Biochemist: What is the target, and where does the binder sit?

Structural biologist: It is the Required for excision 1-B domain containing protein from jawed vertebrates, possibly just one domain of it. The site is mostly helical, with aromatic and aliphatic patches among charged residues. Our 66-residue minibinder meets it mainly through its first and third helices. All structures and binding outcomes here are computed, with no experimental support.

Biochemist: The target sequence is: MVSTDFKALIQRFYHLQSERVETYRLFEEGHEAYLRTGPQYDFDHYRQLVHEITQAFCGISKEVLEIKGKLYHDFDRPDLSEHIEMLQSKEKQKLELTAKLQLARQRAQDHPEDEGCGENIQEIKHEIIKTKEALSEIMQDFKYDSEACD

The starting binder, our template until a variant improves on it, is: SLSGLSEPEREAAELESILLSFLRKVAIASGGSPAEADRELANLSSGGGTEMERLRREVRIFIYDR

Computed backbone of the complex, before any changes:
Amino acid sequence: MVSTDFKALIQRFYHLQSERVETYRLFEEGHEAYLRTGPQYDFDHYRQLVHEITQAFCGISKEVLEIKGKLYHDFDRPDLSEHIEMLQSKEKQKLELTAKLQLARQRAQDHPEDEGCGENIQEIKHEIIKTKEALSEIMQDFKYDSEACD
Amino acid sequence: SLSGLSEPEREAAELESILLSFLRKVAIASGGSPAEADRELANLSSGGGTEMERLRREVRIFIYDR
């Protein structure tokens, strides 16, 4: 039997993950717009956008970790808590790779004569794909374990 | 890492550090000042976190106000 508080906590966690996905989408959309301002890049506006993105990621992360703590302490589910710990580690890796990709894309635009830029972009995209696959597996394990007794 | 911070606060600080390092590199690549990136991360909060509707609006403004 699963309590109403437990189900609400799980639903909030899924909502936060959907917000994280949307935050990445907006980050990418904003970066594409920023790249279109080149070669006289509108850094001032992009800096303001990145600040808002940072606050969104930080807010989401804080709430996810609060849920992690409740699952461990209030519901005695260290298995679900461990999945969230793995998730947060991979999400930090994804953010680092996303930033790295954005820099690589700007470099490619600024140095079209540098043939190595294309290979670097593809390498980073490959690492992002692997990180997304790991995240998907963690989320599948979380869902299975959270529903195992229902 | 600040030993007096909770886990959520420590992770938020790590995320801020990642994106500050990114902004400094963007500033250099764009001919900007790394110090300007540092100043923009001075605490400008609008109620703790950014709602998704507000974030969508900020992206749209960036696209249109150029």

What is the binder substitution pair E11->R/L19->F likely to do to binding?

Structural biologist: Likely diminish it. In helix 1, E11 hydrogen-bonds to target S61 and Q88 and pairs with K92, while binder L19 lies against target F27, T54 and L95. R11 ends up far away, by target P39 and D110, and F19 shifts toward target A99 and L103. That suggests a displaced binder, though neither substitution can be blamed alone.

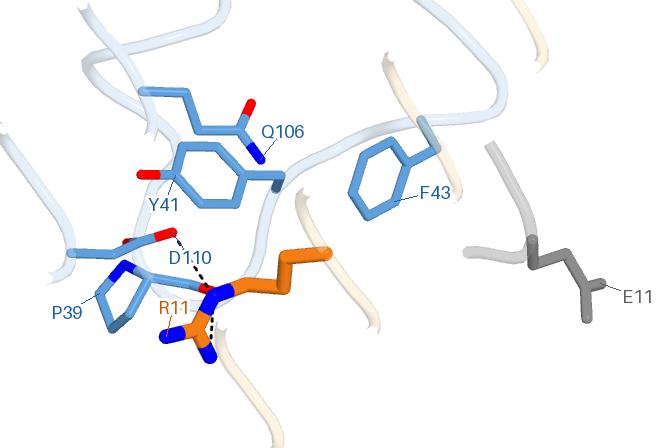
E11->R is shown near target P39, Y41, F43, Q106 and D110, with the old binder laid onto the new pose, the old side chain gray, the new one orange and target residues blue. Each close-up shows one of several predicted models, with close polar atoms joined by dashes; only those that persist from model to model count as bonds in the text.

Biochemist: Is L15->I likely to harm binding?

Structural biologist: No, it is likely neutral. L15, in helix 1, touches target F57, C58 and K92. Isoleucine keeps the first two and trades K92 for L95, so another aliphatic side chain appears to serve equally well.

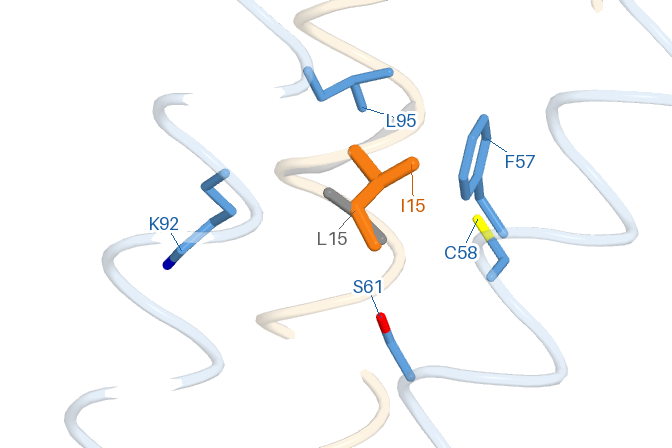
L15->I is shown with target F57, C58, K92 and L95.

Biochemist: If the template acquires A12->K/R66->Q, which way does binding move?

Structural biologist: Probably nowhere. In helix 1, lysine keeps alanine's contact with target C58 but loses K62. At the binder's tail, neither R66 nor Q66 has a steady partner. Other helix 1 contacts drop away while binder L44 gains target T54 and Q55, perhaps compensating.

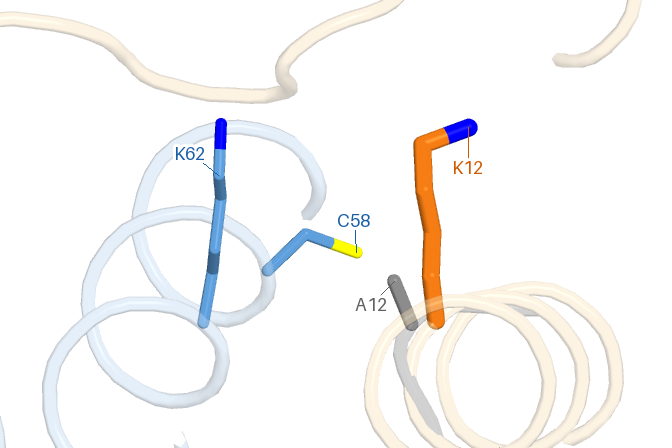
A12->K is shown beside target C58 and K62.

Biochemist: What is L15->H likely to do?

Structural biologist: Likely weaken binding. Histidine touches target K92 and L95 but gives up F57 and C58. Since isoleucine is tolerated, I infer that a polar ring suits this hydrophobic patch less well than an aliphatic chain.

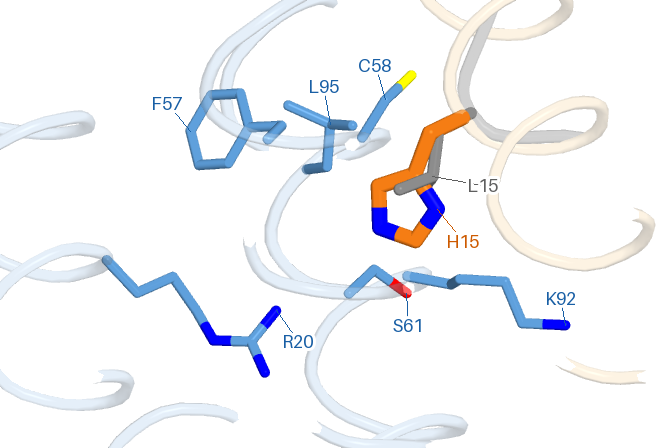
L15->H is shown with target F57, C58, K92 and L95.

Biochemist: Is L15->H/L19->V likely to be harmful?

Structural biologist: Yes, likely very harmful. The binder cannot be placed reliably, so its new contacts are unknown. The loss exceeds that from histidine alone, suggesting that valine is too short to replace binder L19 against target F27, T54 and L95, at least with position 15 already compromised.

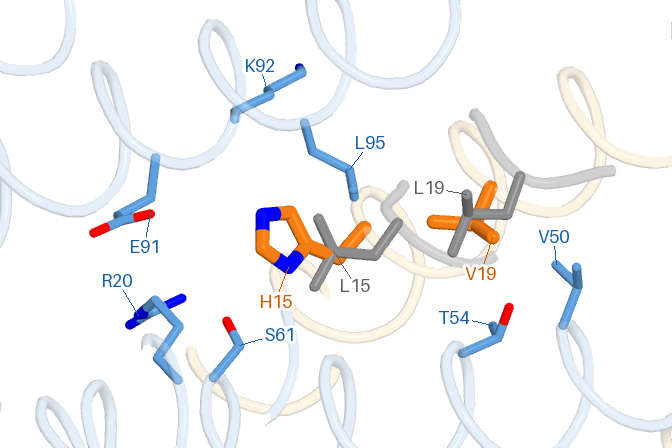
L15->H/L19->V is shown with target V50, T54, K92 and L95.

Biochemist: Suppose the template takes G32->Y/L55->V. Where does binding go?

Structural biologist: Upward, most likely, and this variant becomes the template. The loop glycine has no steady partner, whereas Y32 rests on target F43. In helix 3, V55 keeps leucine's contacts with target L26, E52 and I53. Added aromatic packing is a plausible explanation, but the substitutions come together, so the credit cannot be divided. The gain comes despite binder E11 losing its salt bridge to target K92.

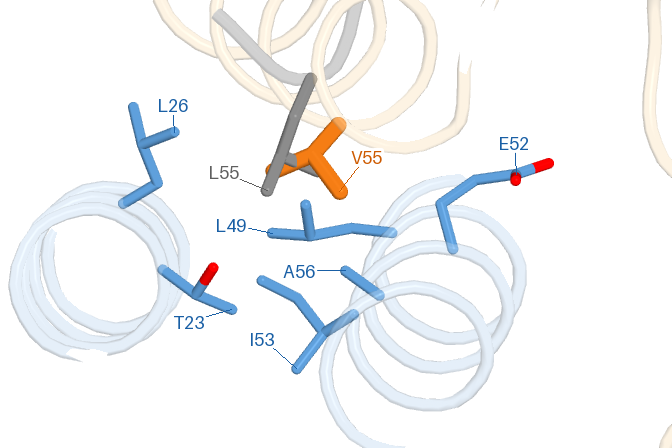
L55->V is shown among target L26, L49, E52 and I53.

Biochemist: What should we expect from E11->N?

Structural biologist: Likely no change in binding. Asparagine retains the hydrogen bond to target S61 and the contact with L65, while losing the bond to Q88. Neither that bond nor the negative charge seems essential.

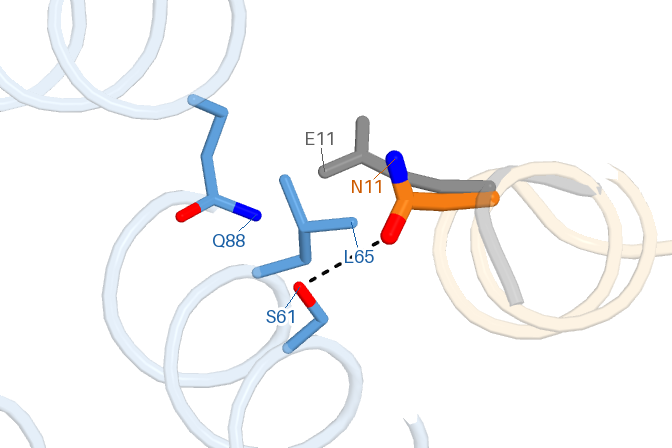
E11->N is shown with target S61, L65 and Q88.

Biochemist: Is L23->P/L44->I likely to hurt binding?

Structural biologist: Yes, the predicted loss is large. Binder L23 nestles among target F43, R47 and V50, and proline keeps only V50. In the loop, I44 meets target R47 and H51 just as leucine does. Proline lacks the backbone hydrogen-bond donor a helix needs, so I suspect it distorts helix 1, where I18 and L19 also lose contacts. Its effect is not isolated, however.

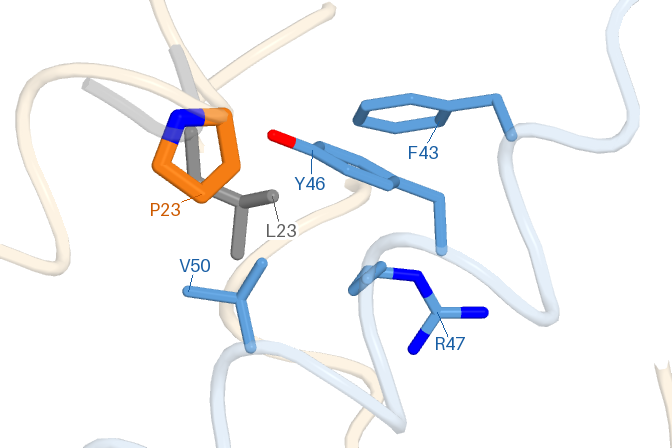
L23->P is shown with target F43, Y46, R47 and V50.

Biochemist: With K25->Y in the template, which way would binding move?

Structural biologist: It probably stays flat. Both side chains lean from helix 1 onto target L103. The ring finds no new partner and apparently offers no more than lysine's hydrocarbon stem.

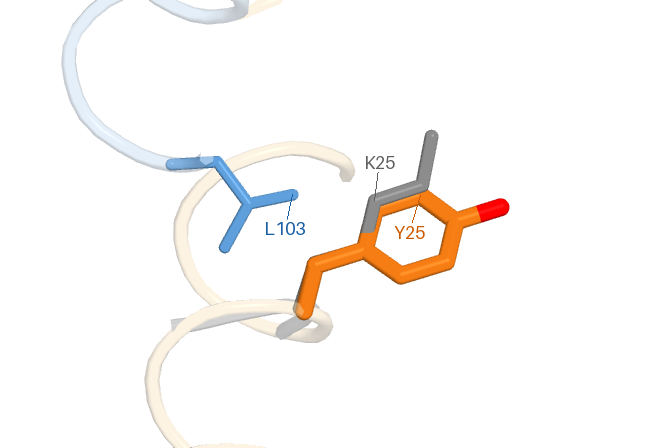
K25->Y is shown beside target L103.

Biochemist: What is V59->A likely to do to binding?

Structural biologist: Likely enhance it, so A59 joins Y32 and V55 in the template. In helix 3, valine touches target L26, E29 and L49, while alanine touches only L26. Elsewhere, binder M52 gains target E19, binder E58 gains target E52, and binder L23 gains target Y46. The smaller side chain may let the helices settle more comfortably against the target.

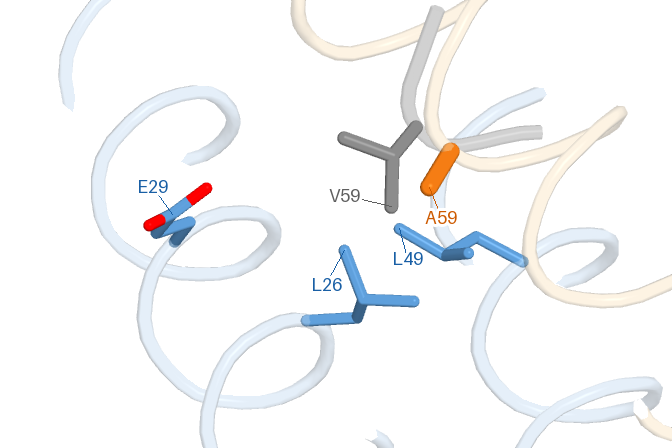
V59->A is shown with target L26, E29 and L49.

Biochemist: Is E58->Y likely to be detrimental?

Structural biologist: No, likely neutral. E58, in helix 3, contacts target Q48, L49 and E52. Tyrosine exchanges E52 for target H45, hydrogen-bonding to its backbone. Meanwhile binder Y64 loses its hydrogen bond to target E29, so the changes may cancel.

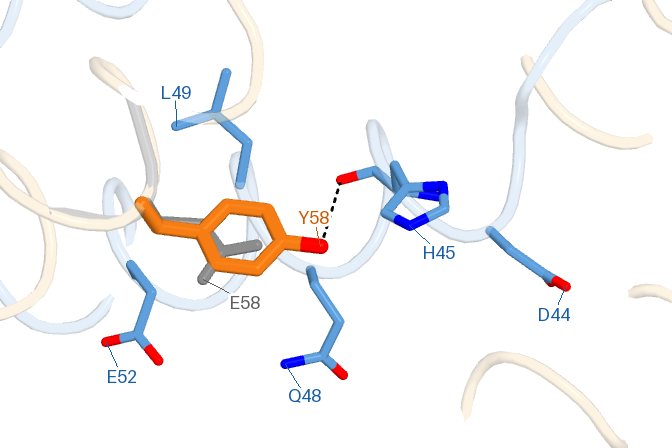
E58->Y is shown with target H45, Q48, L49 and E52.

Biochemist: If the template acquires L15->K/L23->F, where does binding head?

Structural biologist: Sharply downward, most likely. Binder position 15 leaves target C58 and K92 for S61 and L95. Position 23 loses target F43, Y46 and R47, keeping only V50, and binder S30 loses its hydrogen bond to target Q106. A charge in a hydrophobic patch and an oversized ring could each contribute.

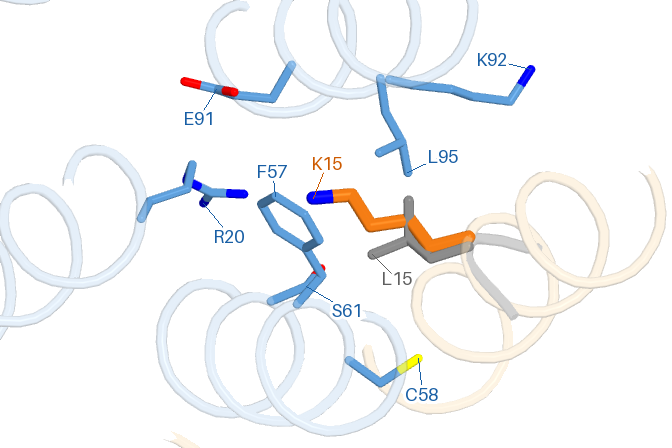
L15->K is shown with target C58, S61, K92 and L95.

Biochemist: What is the likely effect of E7->R/K25->R?

Structural biologist: Likely none on binding. Early in helix 1, E7 forms a salt bridge with target K68. Arginine pairs with target E85 instead, though it sits near K68's like charge. R25 preserves the contact with target L103. Binder E11 loses its hydrogen bonds, again suggesting they are dispensable.

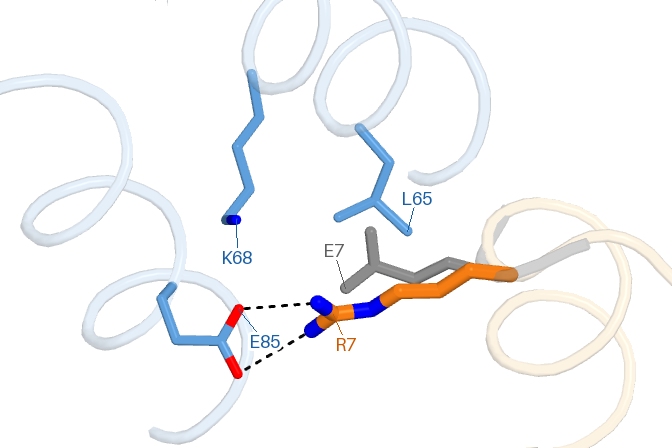
E7->R is shown with target L65, K68 and E85.

Biochemist: Is E40->G likely to harm binding?

Structural biologist: No, it is predicted to be neutral. In helix 2, E40 forms a salt bridge with target R47 but also lies near the negative D44. Glycine removes both attraction and repulsion, perhaps an even trade, and the backbone hydrogen bond to R47 survives.

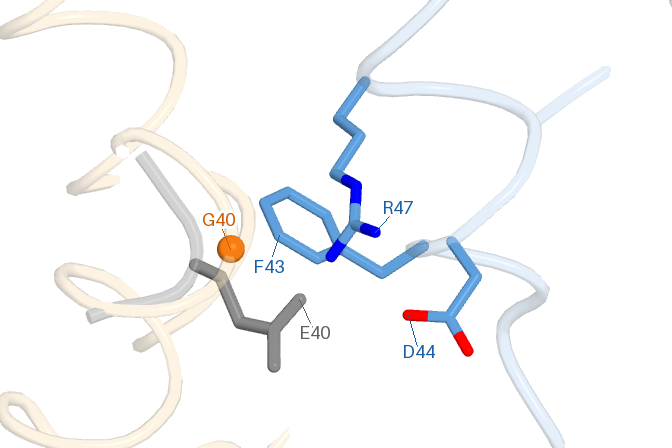
E40->G is shown with target F43, D44 and R47.

Biochemist: Suppose the template takes E11->I/I63->H. Which way does binding go?

Structural biologist: Downward, most likely. I11 still touches target L65 but cannot make glutamate's hydrogen bonds. In helix 3, H63 keeps target E29 and loses G30, while binder Y64 loses its hydrogen bond to E29. Position 11 tolerates asparagine, so I suspect the histidine, although isoleucine's branched shape could also matter.

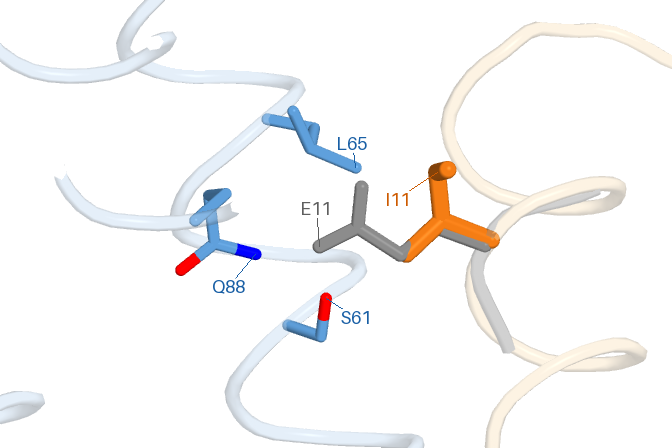
E11->I is shown with target S61, L65 and Q88.

Biochemist: What is A29->F likely to do?

Structural biologist: Likely nothing to binding. Late in helix 1, alanine only grazes target Q106 and D110. Phenylalanine lies against target L103 and Q106, but binder F22 loses target Y46 and V50. Packing gained at the edge may be offset at the centre.

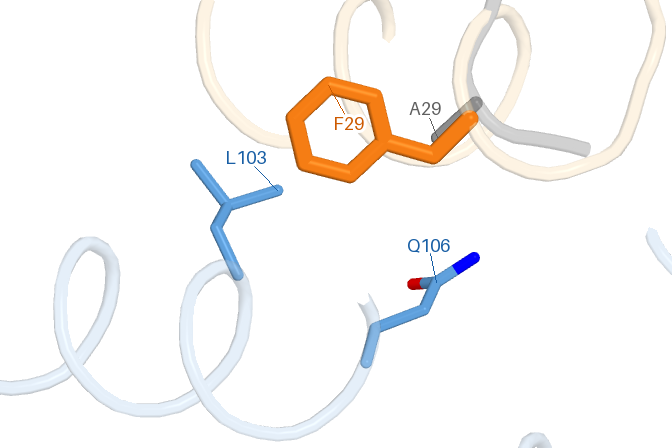
A29->F is shown beside target L103 and Q106.

Biochemist: Is E11->L likely to be harmful?

Structural biologist: No, likely neutral. Leucine replaces the hydrogen bonds to target S61 and Q88 with simple packing and still touches L65. A hydrophobic residue is therefore tolerated here, which adds to the suspicion about I63->H without proving it.

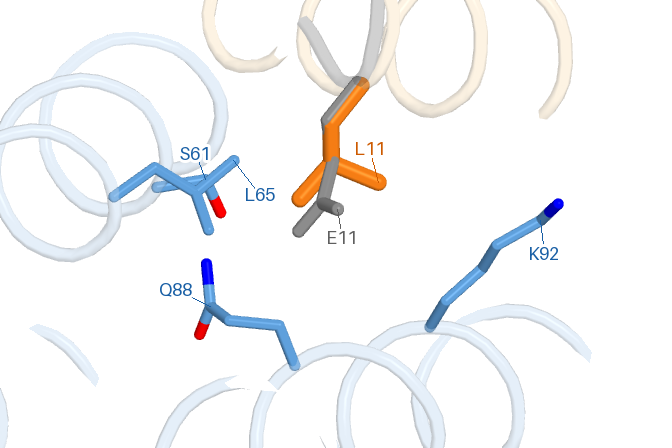
E11->L is shown with target S61, L65, Q88 and K92.

Biochemist: Which variant comes out best overall?

Structural biologist: The template carrying G32->Y/L55->V/V59->A, which is predicted to bind far better than the start and has a confidently modelled interface. Its sequence is: SLSGLSEPEREAAELESILLSFLRKVAIASGYSPAEADRELANLSSGGGTEMERVRREARIFIYDR

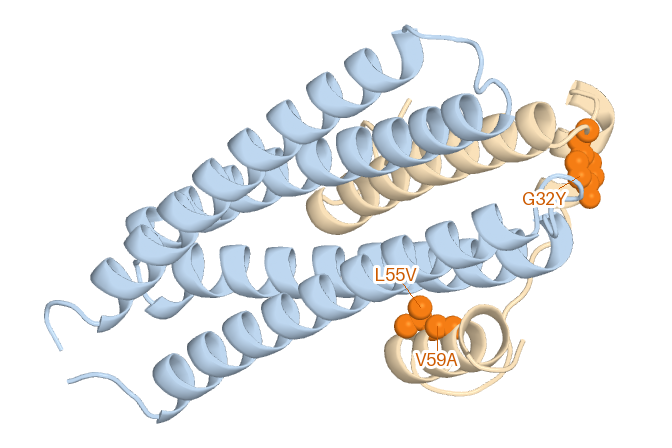
The whole complex is shown with the target pale blue, the binder pale orange and the side chains from G32->Y/L55->V/V59->A as orange spheres.

Biochemist: So what does this target want from a binder?

Structural biologist: The predictions favor a hydrophobic face on helix 1. That means leucine or isoleucine at position 15 by target C58, leucine at 19 against target F27 and L95, and leucine at 23 among target F43, Y46, R47 and V50. Binder F22 and V26 extend that face and S30 adds hydrogen bonds, though no variant tests them.

On helix 3, they favor a small alanine at 59 facing target L26, and valine at 55 together with a loop tyrosine at 32 over target F43. Binder F62 packs broadly, and binder R54 and R56 pair with target E52 and E22, but these are also untested. Binder positions 7, 11, 12, 25, 29, 40, 58 and 66 each accept some change without a predicted gain.

The predictions argue against histidine at 15. From paired substitutions only, they also caution against lysine at 15, valine or phenylalanine at 19, proline or phenylalanine at 23, arginine at 11 and histidine at 63. Overall, they favor an unbroken helix 1 and nonpolar side chains sized to fit the target's hydrophobic patches.